# An antibody Fv against ribosomal RNA large subunit methyltransferase H

A phenylalanine on a helix of the target, together with nearby tyrosines, gave this site an aromatic patch amid charged and polar side chains. The target was bacterial ribosomal RNA large subunit methyltransferase H, and the binder was an antibody Fv. Nothing was measured at the bench: structures and binding effects alike were computed predictions.

Target sequence: MKIHIVVVGKPKLAYAKQGFAEYLSRLQRLHTVRVTHIADKHAYNSGEILAVTHGSVRIVLEIEGKQYDSEALAKFLKHREIDSKEISILIGGPEGLPADVRNQANYLWSLGKHTLPHDLAMVVTLEALYRTSTINAGLPYHK

Starting binder: VH: QITLKESGPTLVKPTQTLTLTCTFSGFSEDASDIELSWIRQPPGKALEWLASILDEWFENYNPSLKSRLTVTKDTSKNQVVLTMTNMDPVDTATYYCARDVKLLFVYWGQGTLVTVSS VL: DIQMTQSPSSLSTSVGDRVTITCRASQDIEKYLAWYQQKPGKAPKLLIYDASNLESGVASRFSGSGSGTDFTFTISSLQPEDVATYFCQQDVQYPFTFGQGTKLEIK

The two are predicted to dock like this:
């Protein structure tokens, strides 16, 4: 399936650079994955964020969103693959995404009630997507 | 064999909350794999997509109405429930439950006309 | 939102005539266009998906064509049972949007 990772900024800490690259590489073996990094100074430019995600199903990371379990997210992604639509995963900066972007979200995804550092949130998001993808692919990763 | 049936009030007053239930049956797939949408049609006007829901986790709303809509699904009862707050006479419409397959609406309920007036 | 504009808004013609209805999208929707038939008091019925593919059980006199922003729906030879309102729908992105409809009548 087609996945677009849209993230404000880039991983800055060594562990997060390695983790992001590792799980991105794993995802790219299973899907057509592209990444757009929004510069920090453009983090509140809702027009730009909406333009780069035009025509896609928008999943916005939001602490008040739903805490998807891996099987639920896997089932959802399987349905969206049948639709032949691009899924955009939007990861905001420390201050989150603009309200306009959140209003245009099709789905709100919470990684938990606990606030995560931005670098860690990027890695966790990609690992969750990879784990979900392995369920649909029948790979021995998720238990 | 396959059925979708809308149920709920046919008359509500302005500012009241509308609650509609769609009961589905006859599909061979598991209930958690039956993605359903609410679509309304004002008299003599175009259809308007309101919301879709796959399961208890994944609901999606028309952005223009998002603040007024809630959709929930109970897979054990084969039911999807639409709640729409602060009803207004412009919301008078036939409300349909439809199955979403590949973003196409092949199976439709008969619809229920909801009139909003004093 | 993608706006869908149909033309004409109504059409009156004779049994056996060729009927043509157009649908224009406000932006490129590739081939992701569906056509529905709706008879009075009934739910819509899907006729055509992906601009040109007939849904199962739909009569071969119905056809569709187009891509991008301009689409055409055709009835090759109008039958009495084809009196209805016809709608286009884009299925490229949320919110899904529908044309205003074309009311088809027989003279």

HC and LC mark the binder's heavy and light chains, and residues without a prefix belong to the target. Numbering runs sequentially along each chain rather than following an antibody scheme.

## HC N60→T + LC Q93→D

In CDR-H2, HC N60 hydrogen-bonded to N106 and lay against it and Y107. In CDR-L3, LC Q93 touched G55. After these mutations, the binder was predicted to bind tighter than the starting design, and the mutant became the current lead.

HC T60 kept the old contacts and added a hydrogen bond to the N106 backbone, while LC D93 reached H54 and formed a salt bridge with R58. Either new polar pairing could have produced the gain.

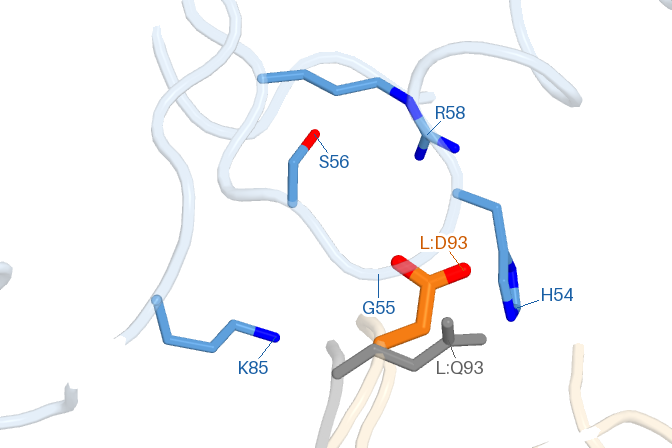
LC Q93→D beside H54, G55 and R58, with the old side chain gray, the new one orange and target residues blue. Dashes in these pictures mark polar contacts in a single prediction; the discussion ignores those that don't recur across predictions.

## HC W57→E + LC V92→Y

HC W57 covered Y68, D69 and A72, and LC V92 made a backbone hydrogen bond to K85. The computed verdict was reduced binding, so the current lead stayed.

HC E57 still touched Y68 and made a backbone bond to target K66, but left D69 and A72. The salt bridge from HC D55 to K75 also disappeared. These losses probably outweighed the new contact of LC Y92 with H54 and G55.

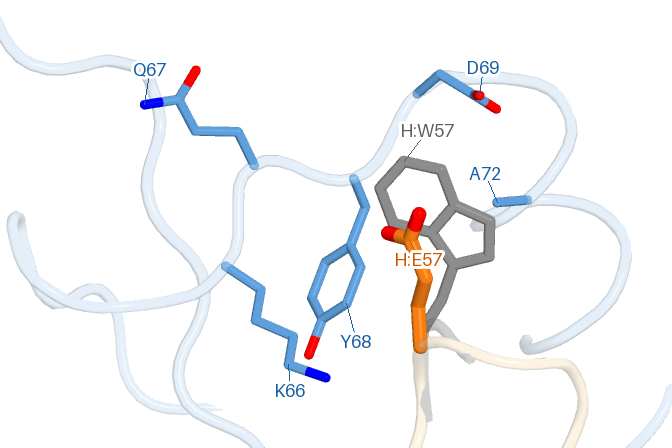
HC W57→E beside Y68, D69 and A72.

## LC Y32→K + LC V92→Y

LC Y32 had no lasting contact with the target, and LC V92 offered only its backbone bond to K85. In the model, the pair appeared to improve binding, and both mutations joined the current lead.

LC Y92 kept that bond and laid its ring against H54 and G55, while LC K32 stayed off the target. Glycine leaves backbone exposed for a flat ring to cover, so the tyrosine was the likelier contributor, although it was not tested alone.

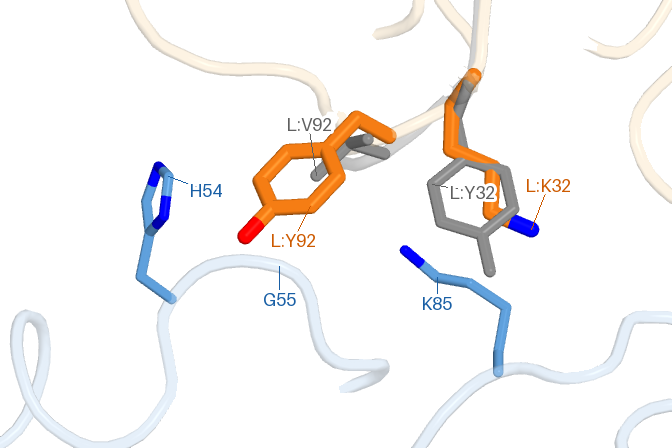
LC V92→Y and LC Y32→K, shown with H54, G55 and K85.

## LC Y92→V + LC D93→H

LC Y92 rested on H54 and G55, and LC D93 now hydrogen-bonded to H54 and the G55 backbone. The mutations made predicted binding weaker and were dropped.

LC H93 preserved those hydrogen bonds, whereas LC V92 no longer reached either residue. This suggested that the missing ring was the main cost, though removing the negative charge may have mattered too.

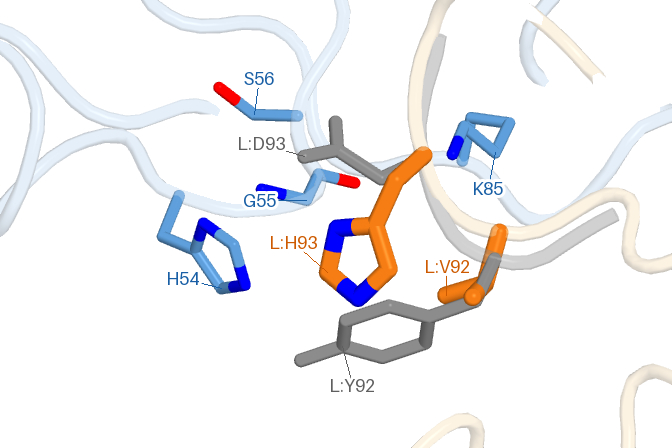
LC D93→H and LC Y92→V beside H54, G55 and K85.

## HC S32→T + HC D55→N

Both old residues engaged K75, HC S32 through a backbone hydrogen bond and HC D55 through close contact and a salt bridge. With these mutations applied, binding was expected to go down, and neither was kept.

HC T32 hydrogen-bonded to K75, but neutral HC N55 only grazed it. HC D33 picked up a salt bridge to the lysine, apparently without making up for the one lost.

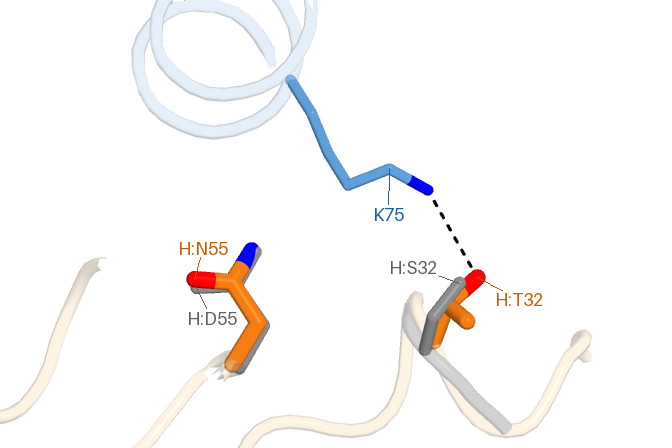
HC S32→T and HC D55→N around K75.

## HC D55→Y + LC Y92→D

HC D55 paired with K75, and LC Y92 covered H54 and G55. After the exchange, the binder was predicted to bind far more loosely than the current lead.

HC Y55 touched K75 without a salt bridge, and LC D92 retained only the backbone bond to K85. Weakening separate parts of the interface together probably explained the size of the drop.

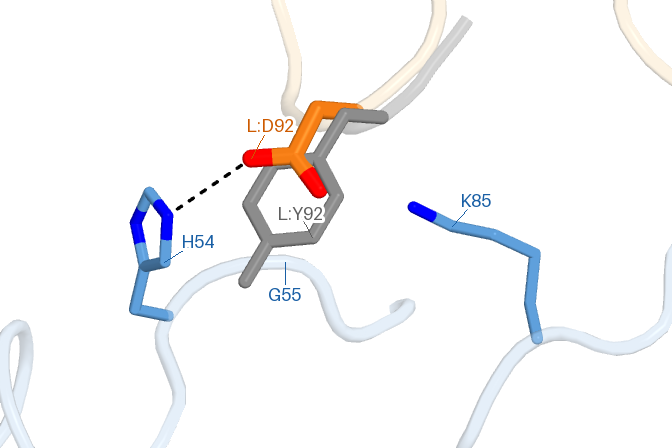
LC Y92→D beside H54, G55 and K85.

## HC D55→G + HC L103→M

HC D55 held K75, while HC L103 in CDR-H3 sat against D83 and K85. The model's verdict was reduced binding, leaving the current lead in place.

HC M103 touched the same residues as the leucine, but HC G55 lost steady contact with the target. Removal of the aspartate side chain was therefore the more plausible cause.

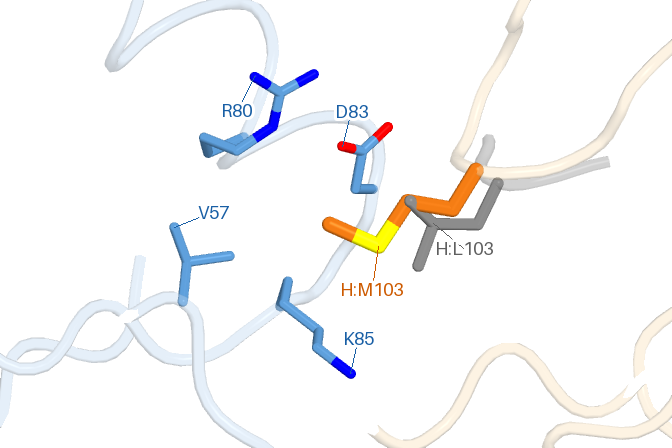
HC L103→M among V57, R80, D83 and K85.

## HC D33→Q + HC L103→H

HC D33 hydrogen-bonded to H79, and HC L103 contacted D83 and K85. The pair appeared to impair modelled binding and was not carried forward.

HC Q33 scarcely reached H79, and HC H103 kept K85 but lost D83. A short acid and a flexible hydrophobic side chain may have fitted better here, but their effects could not be separated.

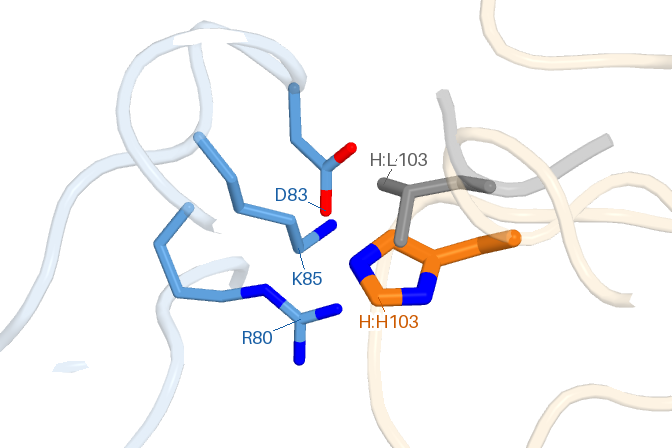
HC L103→H beside R80, D83 and K85.

## HC D55→Q + LC Y92→Q

HC D55 supplied a countercharge to K75, and LC Y92 lay over H54 and G55. Glutamine at both positions made computed binding weaker, and the mutant was set aside.

HC Q55 turned to A72, touching it and hydrogen-bonding to its backbone, while LC Q92 kept just the K85 bond. The new contact seemed a poor trade for the salt bridge and the ring.

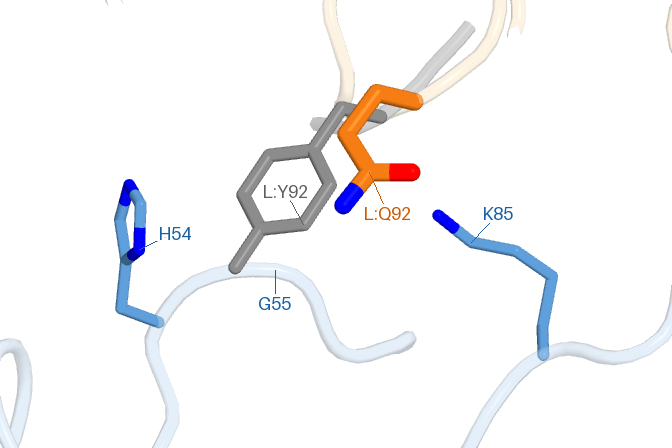
LC Y92→Q beside H54, G55 and K85.

## HC W57→E + HC T60→N

HC W57 spanned Y68, D69 and A72, with a backbone bond to target K66. HC T60 bonded to both the side chain and backbone of N106. With both replaced, binding was predicted to fall sharply, so the current lead stood.

HC E57 contacted only Y68, and HC N60 lost the bond to the N106 backbone. As in the earlier glutamate mutant, a charged side chain probably could not replace the broad face of tryptophan.

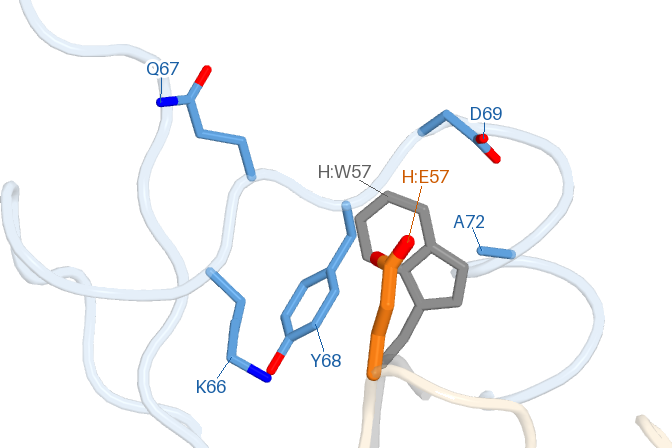
HC W57→E with target K66, Y68, D69 and A72.

## HC E35→W + HC D55→E

HC E35 formed a salt bridge with R80 but sat near the similarly charged D83, and HC D55 bridged to K75. After these mutations, the binder was expected to bind much more loosely, and both were discarded.

HC W35 contacted F76, H79 and R80 and hydrogen-bonded to H79, but the R80 salt bridge was gone and HC L54 came off F76. HC E55 kept the charge pairing with K75 without the snug contact. The bulky ring may have crowded its neighbor, and the longer acid may have fitted less well.

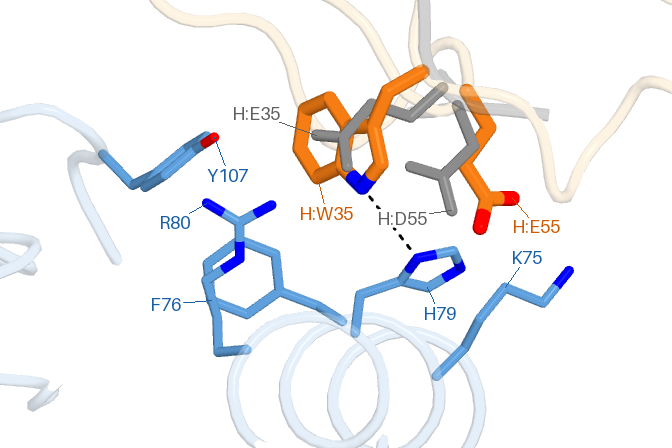
HC E35→W and HC D55→E beside K75, F76, H79 and R80.

## HC L54→I + HC K102→T

HC L54 nestled against K75, F76 and H79, and HC K102 lay along I82. In the prediction, the pair appeared to impair binding severely, and the current lead remained.

HC I54 lost K75, as did neighboring HC D55, and HC T102 merely brushed I82 and D83. Branching nearer the backbone may have disturbed CDR-H2, while threonine probably lacked the reach of lysine.

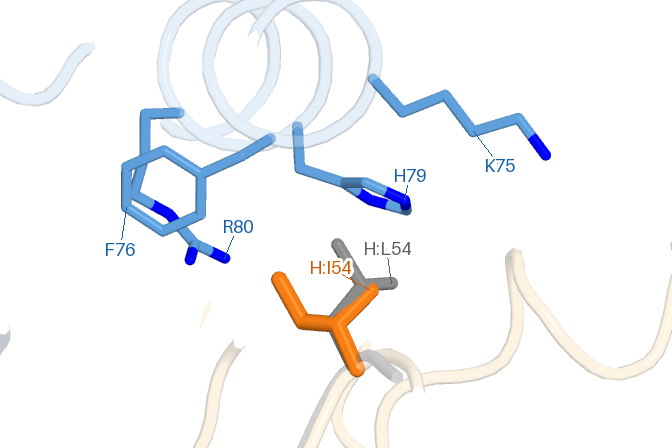
HC L54→I beside K75, F76 and H79.

## HC F58→Y + HC K102→R

HC F58 sat among Y68, A72, L73, F76 and Y107, and HC K102 touched I82. The mutations made predicted binding far weaker and were rejected.

The mutant could not be placed reliably on the target, so no contacts were available to explain the result. A hydroxyl might be hard to accommodate in that hydrophobic pocket, but the arginine could not be ruled out.

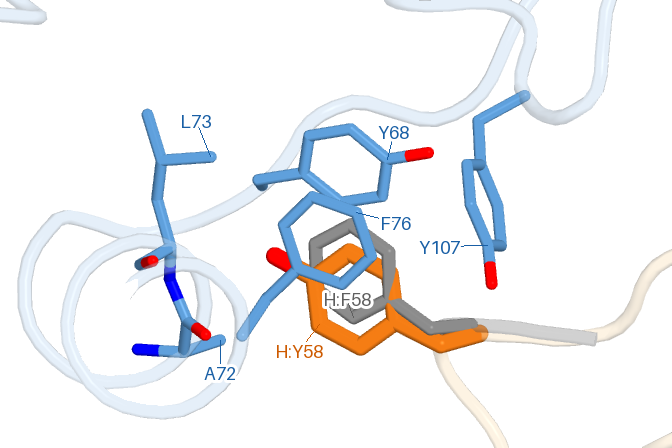
HC F58→Y with Y68, A72, L73, F76 and Y107.

## HC F58→L + HC K102→G

The starting point was again HC F58 in its pocket and HC K102 on I82. With these smaller residues in place, modelled binding went down steeply, and the current lead was retained.

HC L58 reached only Y68 and F76, and HC G102 hardly met the target. An underfilled pocket and the loss of packing on I82 probably both contributed.

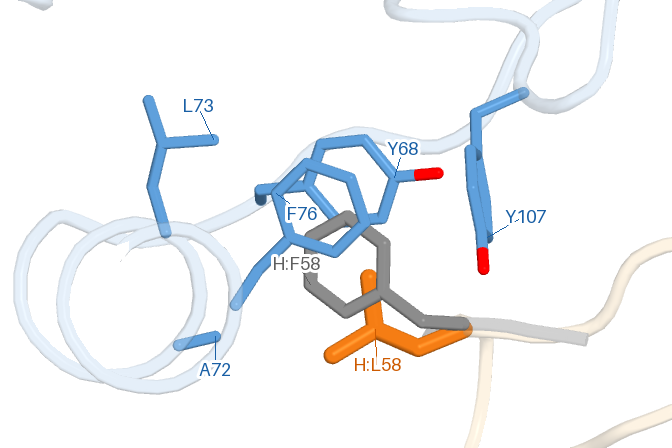
HC F58→L with Y68, A72, L73, F76 and Y107.

## HC D33→T + LC Y94→L

HC D33 bonded to H79, and LC Y94 leaned on N106. The predicted verdict was reduced binding, so neither mutation was adopted.

LC L94 still touched N106, but HC T33 only skimmed K75 and H79. As with glutamine at that position, the lost H79 hydrogen bond was a plausible cause.

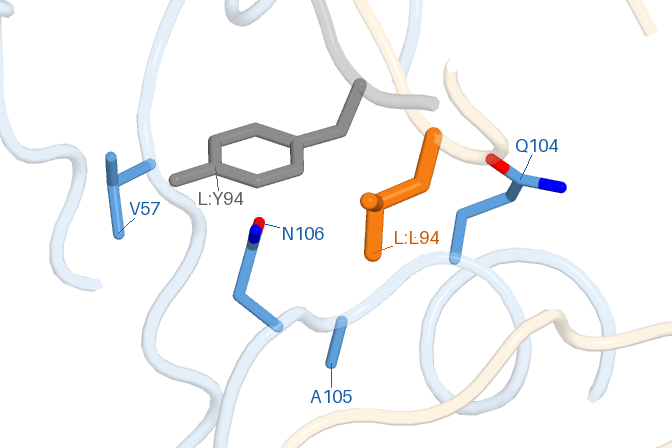
LC Y94→L beside V57, Q104, A105 and N106.

## HC N60→T + LC Y32→K + LC V92→Y + LC Q93→D

The best design overall carried these mutations. It was predicted to bind far better than the starting binder, and its interface was modelled with confidence.

Final binder: VH: QITLKESGPTLVKPTQTLTLTCTFSGFSEDASDIELSWIRQPPGKALEWLASILDEWFETYNPSLKSRLTVTKDTSKNQVVLTMTNMDPVDTATYYCARDVKLLFVYWGQGTLVTVSS VL: DIQMTQSPSSLSTSVGDRVTITCRASQDIEKKLAWYQQKPGKAPKLLIYDASNLESGVASRFSGSGSGTDFTFTISSLQPEDVATYFCQQDYDYPFTFGQGTKLEIK

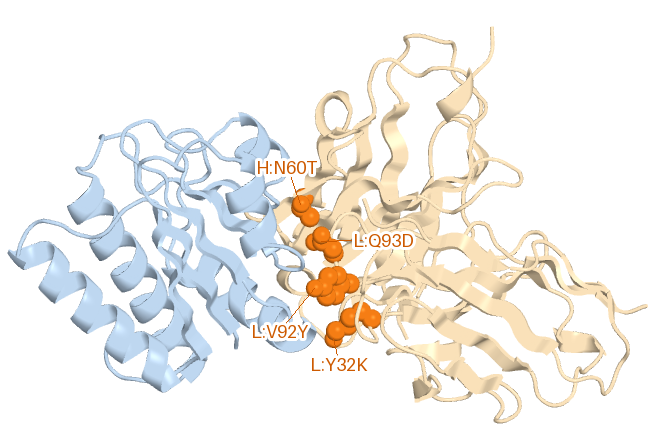
The whole final complex, with the target pale blue, the binder pale orange and side chains that differ from the start as orange spheres.

## What the predictions favored

Because mutations came in pairs, preferences at single positions remained inferences. CDR-H2 carried the core of the interface. The predictions favored phenylalanine at HC 58 in the hydrophobic pocket, a broad ring at HC 57 over Y68 and A72, leucine at HC 54 against the helix, and threonine at HC 60 bonding to N106.

Around that core they favored acids, with HC D55 at K75, HC D33 at H79, HC E35 at R80 and LC D93 by H54. LC Y92 added an aromatic cover for H54 and G55, while HC K102 and HC L103 supplied aliphatic contact with I82, D83 and K85.

Changes to avoid, on these predictions, were shrinking the aromatic residues, neutralizing or lengthening HC D55, shortening HC K102, and trading the R80 salt bridge for bulk. Even conservative substitutions at HC 54 and HC 58, each paired with a change at HC 102, came with large predicted losses.